Scientist: The target is the bacterial thiamine biosynthesis protein ThiS.

Target sequence: MQNAIKIHVNGEARTCRSGATVSDLLTELDIKTERVAVELNLEILDRAALGQRQIKDGDRVEIMSFIGGGSF

Starting minibinder: PSLAEQADGVLAFMRENLPDMFARVIPSPRDYEAAKRMIAGLLKLVDFEAYSEAEKTQLARNMLEFMERRKAQ

Co-folded model of the target and the binder:
Amino acid sequence: MQNAIKIHVNGEARTCRSGATVSDLLTELDIKTERVAVELNLEILDRAALGQRQIKDGDRVEIMSFIGGGSF
Amino acid sequence: PSLAEQADGVLAFMRENLPDMFARVIPSPRDYEAAKRMIAGLLKLVDFEAYSEAEKTQLARNMLEFMERRKAQ
């Protein structure tokens, strides 16, 4: 019940599971990690950090597509 | 070259190829330093020099749009 948190992704509100990593969020959005850069709360994350950094309630996630990364 | 030196190269590319957008997004030396730090971080994830000139222009535009969204927060 209390396992959902609220975040912002590219300025739009969404929910995700409490305890989800940034990598889990990208998977839910069908985004390949090698095709994007992710900024969490104004910090650009190293690729290794995506699987380790847990998302918290109120977090702001900005996702930038590289060239050839498909629709986002 | 260092990531900081590479970031200067990307900024020069932006100024030369996207001058109106560059001026709008990076109007001051303070904005230049912030952009340089962000680009240096992005260059850990992508090899800008591996792209064609047309692809570099699109990636540079994507970077400027990303910076612009950040400023709007």

Colleague: All structures and binding effects here are predicted from modelled interfaces, not measured.

Scientist: The first round makes the binder replacements M38->V and R70->N. What is the predicted effect on binding?

Colleague: Negligible, so the starting design remains the running best. In helix 3, V38 still grazes target I44 but no longer reaches target E39. In helix 4, R70 formed a salt bridge with target E39 and a hydrogen bond to target L42's backbone. N70 only hydrogen-bonds to E39, which may be enough here.

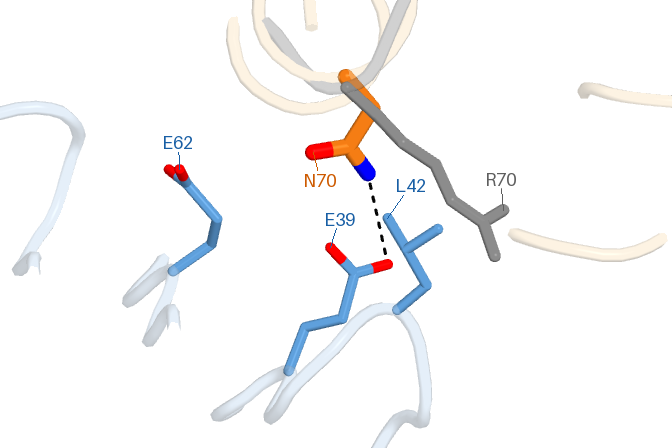
R70->N near target E39, L42 and E62, with the old side chain gray, the new one orange and target residues blue. Throughout, dashed lines are the polar contacts of just the one model drawn; the text follows the consensus of the predictions, so the two can differ.

Scientist: Consider L42->R with K56->E. Do they raise, lower or preserve predicted binding?

Colleague: They lower it sharply, and the binder cannot be placed reliably. Binder L42, in helix 3, lay against target I44 and M64, while K56 had no lasting contact. A charge on that hydrophobic patch is the likelier culprit, though neither replacement appears alone.

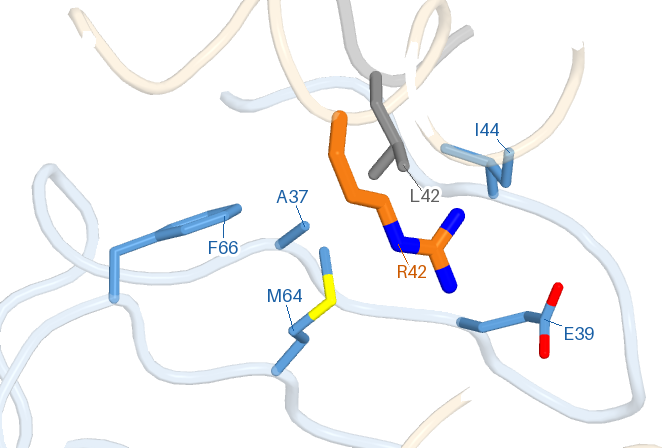
L42->R beside target I44 and M64.

Scientist: Say whether G41->E is expected to raise binding.

Colleague: It is, and this becomes the running best. G41 had no stable contact, whereas E41 brushes target I44. Binder N62 also gains a hydrogen bond to target F66's backbone, though binder L45 and R70 lose some packing. Glutamate favors helices more than glycine does, so it may steady helix 3.

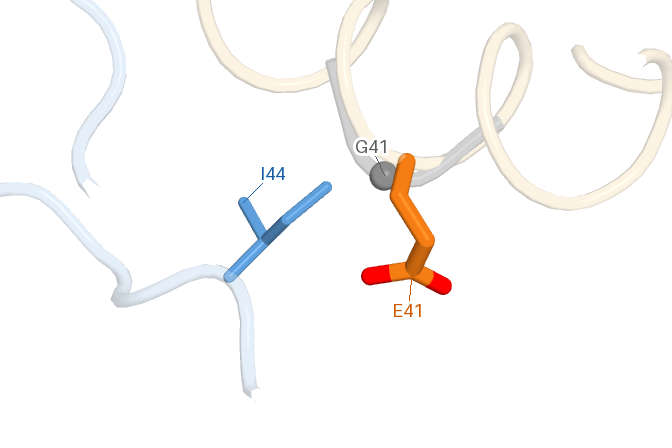
G41->E beside target I44.

Scientist: What happens to modelled affinity with E65->S and F66->W?

Colleague: It falls. Binder position 65 has no steady contact either way. Binder F66, in helix 4, rested on target E39, E62 and M64. Tryptophan adds target A37, but binder R69 loses its hydrogen bond to target I63's backbone. The larger ring may crowd the site, or serine may weaken the helix.

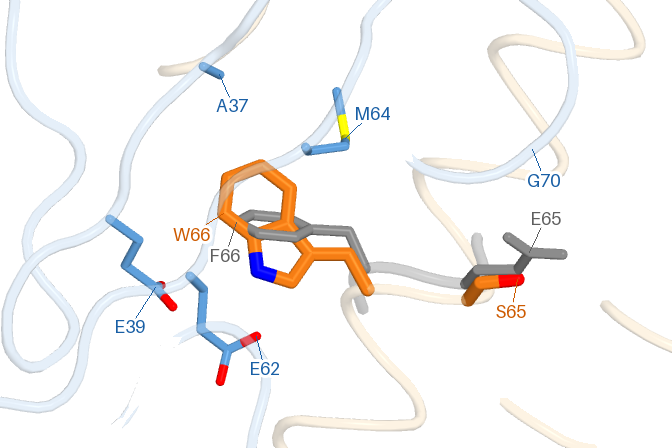
F66->W and E65->S, with target A37, E39, E62 and M64.

Scientist: True or false: L42->M with V46->L weakens predicted binding.

Colleague: True, and greatly. Binder M42 keeps target M64 but loses I44. In the loop after helix 3, L46 meets target F66 as valine did. Both replacements are hydrophobic, so shape probably matters here, though I can't divide the blame.

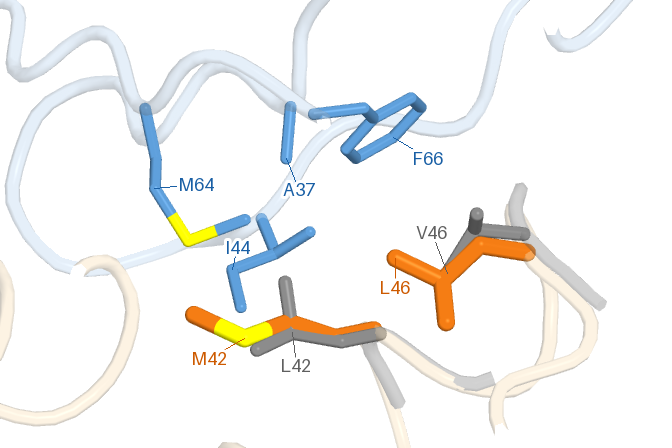
L42->M and V46->L, with target I44, M64 and F66.

Scientist: How would you sum up the prediction for E55->V with R70->N?

Colleague: A steep decline, with no dependable binding arrangement. Binder E55, in helix 4, leaned on target I67, and R70 engaged target E39 and L42. An earlier design tolerated N70, which casts suspicion on valine, a poor helix former, but the combination could be responsible.

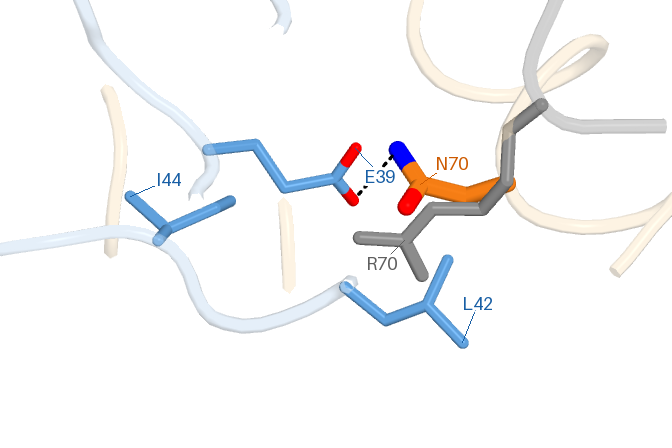
R70->N near target E39, L42 and I44.

Scientist: Does N62->L raise, lower or preserve computed binding?

Colleague: It lowers it drastically, leaving the complex uncertain. From helix 4, binder N62 hydrogen-bonded to the backbone of target S65 and F66. Leucine is similar in size but cannot make those bonds, and would probably cover polar backbone groups without satisfying them.

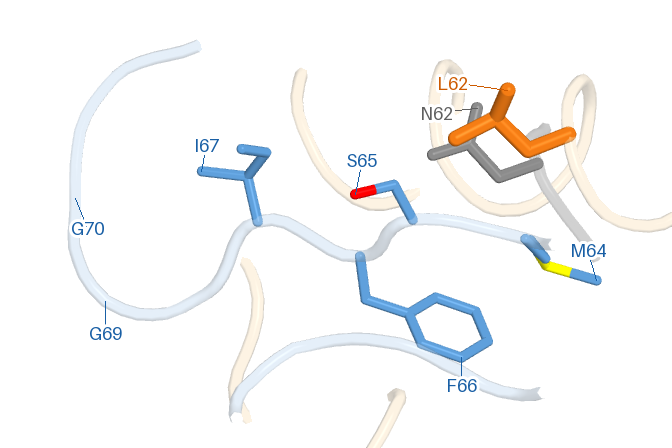
N62->L beside target M64, S65 and F66.

Scientist: Is Y51->I predicted to raise binding?

Colleague: No, it lowers it. Binder Y51 reached target I67 from the loop before helix 4, and the shorter isoleucine finds no steady partner. Binder E55 also loses I67, and N62 its bond to target F66. The ring may help hold this target loop in place.

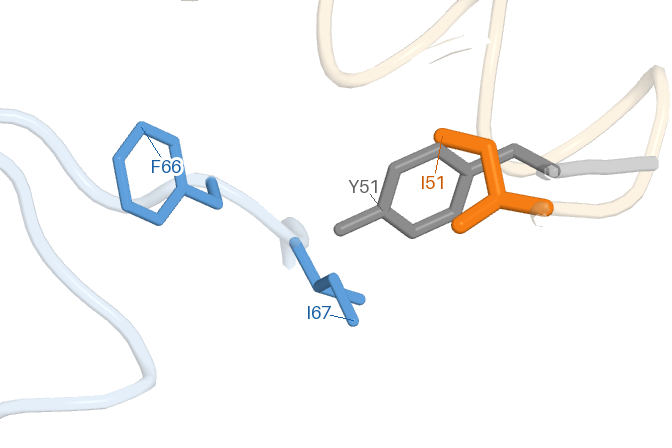
Y51->I near target F66 and I67.

Scientist: Where does expected affinity go with L59->N?

Colleague: Down. Binder L59, in helix 4, sat against target F66. Asparagine keeps that contact, touches target I67 and hydrogen-bonds to its backbone. However, binder Y51 and E55 lose I67, and N62 loses its bond to F66. The new hydrogen bond apparently doesn't repay that rearrangement.

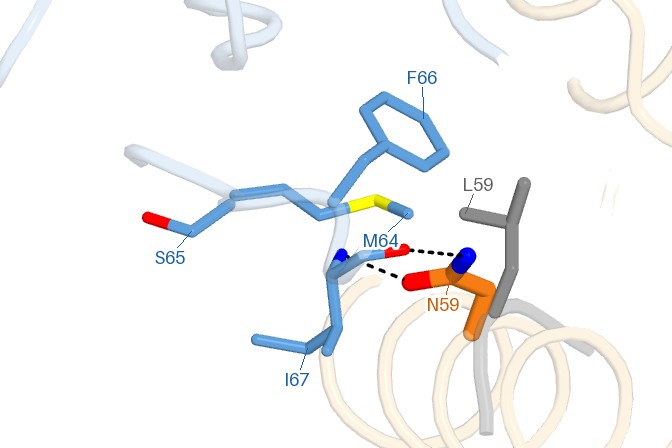
L59->N beside target F66 and I67.

Scientist: True or false: E16->K with F66->L makes a weaker binder in the predictions.

Colleague: False, it makes a stronger one, the new running best. Binder position 16, in helix 1, stays clear of the target. L66 keeps target E62 and M64 but leaves E39, while binder N62 gains contact with M64 and loses its bond to target F66. Leucine may fit beside M64 better than a ring, though K16 could contribute indirectly.

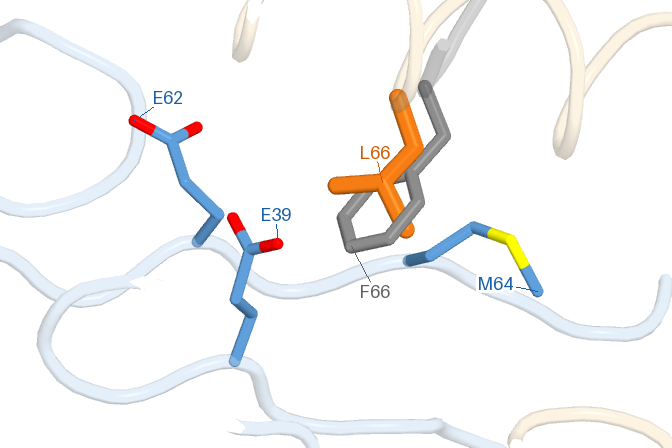
F66->L beside target E39, E62 and M64.

Scientist: Briefly, what is the forecast for L42->W with R69->S?

Colleague: Much weaker binding, with no credible placement of the binder. Tryptophan may be too bulky for binder L42's spot on target I44 and M64. Serine cannot form the salt bridge that binder R69, in helix 4, made with target E62. Either could explain it.

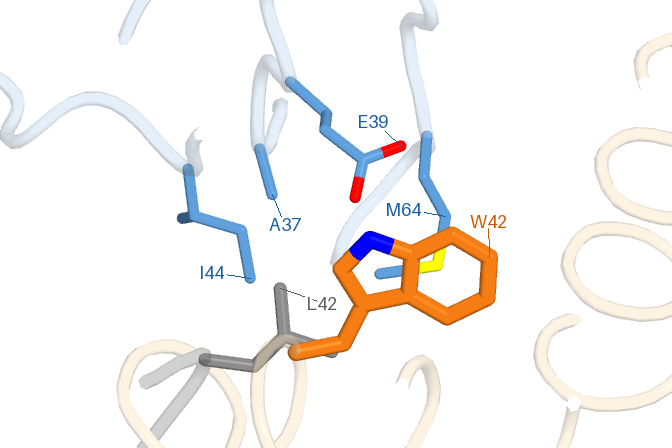
L42->W beside target I44 and M64.

Scientist: Consider R69->Y alone. Is modelled binding raised, lowered or preserved?

Colleague: Lowered, by a wide margin. Tyrosine touches target E62 and hydrogen-bonds to it, but the salt bridge is gone, as is binder Q73's hydrogen bond to E62. This suggests the glutamate needs a positive partner.

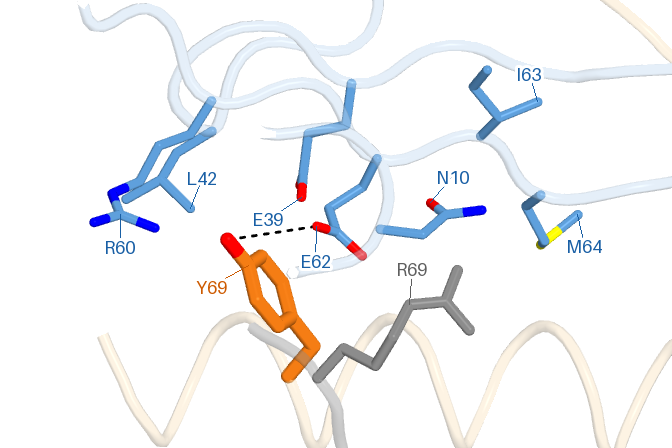
R69->Y near target E39 and E62.

Scientist: Say whether L59->Y with R69->T should raise binding.

Colleague: No, predicted binding drops heavily, and the binder's position becomes doubtful. Threonine again removes the charge facing target E62, and tyrosine may crowd target F66, where binder L59 sat. Their effects can't be separated.

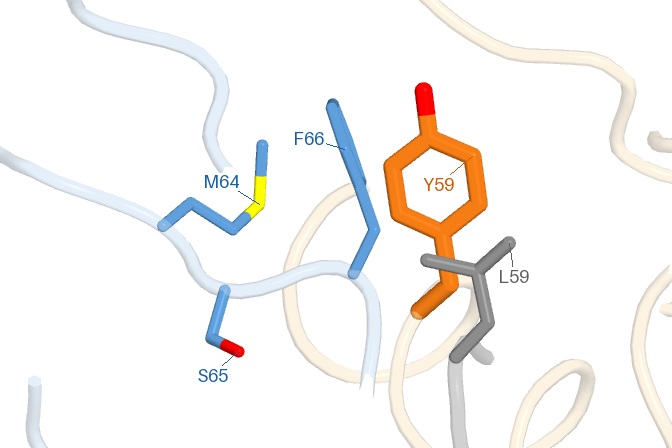
L59->Y near target M64, S65 and F66.

Scientist: What happens to computed affinity with L45->M?

Colleague: It plunges. Binder L45, in helix 3, touched target A37, D46 and F66, with a backbone hydrogen bond to target R47. Methionine touches A37, R47 and F66 but loses D46 and that bond. Perhaps branched leucine seats the helix more precisely than a flexible chain can.

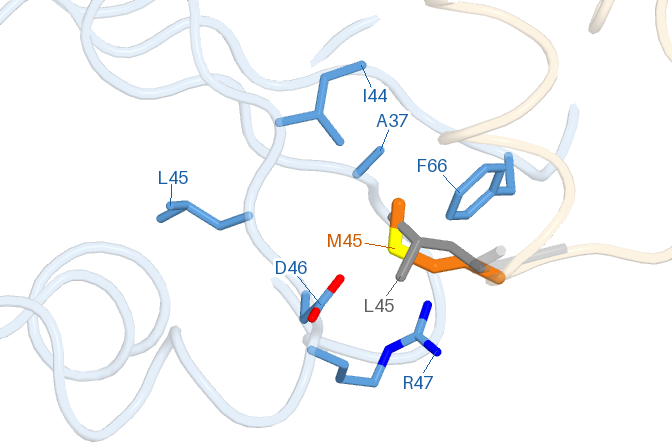
L45->M among target A37, D46, R47 and F66.

Scientist: True or false: L59->V is expected to weaken binding.

Colleague: True, severely. The shorter valine loses target F66 and touches target I67 instead. Since asparagine also fared worse, binder position 59 seems to need both leucine's reach and its nonpolar character.

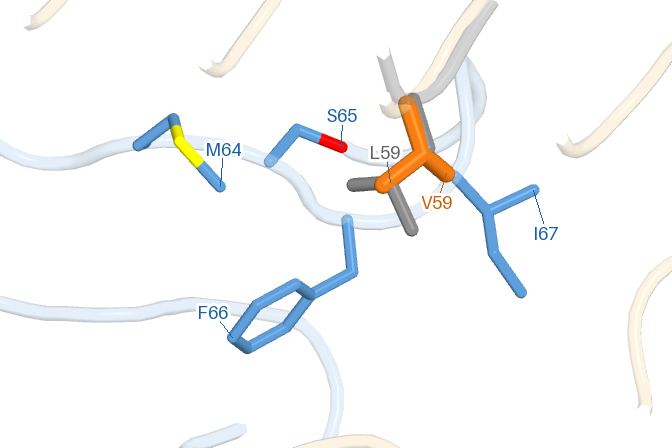
L59->V near target F66 and I67.

Scientist: What is predicted for I26->V with Q58->E?

Colleague: Improvement, so this becomes the running best. Binder loop position 26 makes no steady contact before or after. In helix 4, Q58 had no stable partner in the previous running best, whereas E58 lies against target I67 and hydrogen-bonds to target G68's backbone. Binder N62 also regains its bond to target F66. Carboxylates readily accept hydrogen bonds from backbone amides, so E58 may anchor this loop, though its effect isn't isolated.

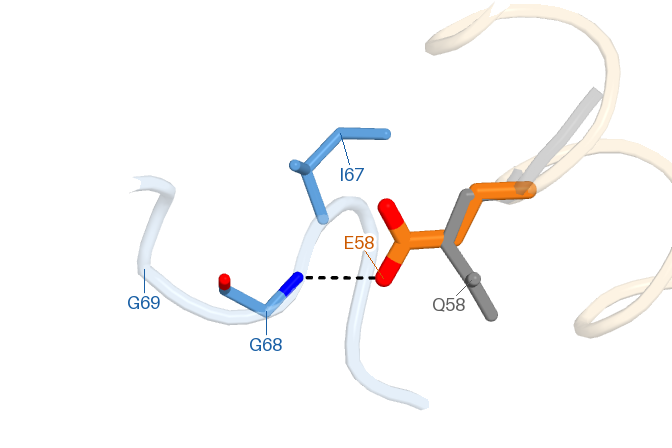
Q58->E beside target I67 and G68.

Scientist: Which design is best overall?

Colleague: That last one, carrying E16->K, I26->V, G41->E, Q58->E and F66->L. Its interface is modelled with confidence, and its predicted binding is far better than the starting design's.

Final sequence: PSLAEQADGVLAFMRKNLPDMFARVVPSPRDYEAAKRMIAELLKLVDFEAYSEAEKTELARNMLELMERRKAQ

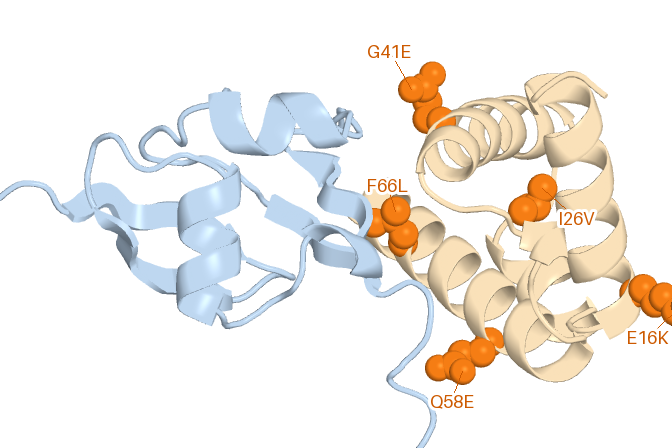
The final complex, with the target pale blue, the binder pale orange and side chains that differ from the start as orange spheres.

Scientist: So what does this target want from a binder?

Colleague: The predictions favor a closely fitted hydrophobic center on helices 3 and 4. That means leucines at binder positions 42, 45, 59 and 66, covering target A37, I44, M64 and F66, with binder V46 and M63 alongside and Y51 reaching target I67. The evidence is clearest at 45, 51 and 59, where single replacements hurt.

Around that center, they favor N62 and probably E58 for bonding to the backbone of target residues 65 to 68, and R69 for pairing with target E62. Binder R70 pairs with target E39 but may be more negotiable. Glutamate beats glycine at binder position 41, despite lying near the like-charged target D46.

They argue against bulkier, shorter or polar substitutes for the leucines, a nonpolar side chain at binder position 62, and losing the positive charge at 69. Even methionine for leucine, or a replacement that adds a hydrogen bond, can lower predicted binding.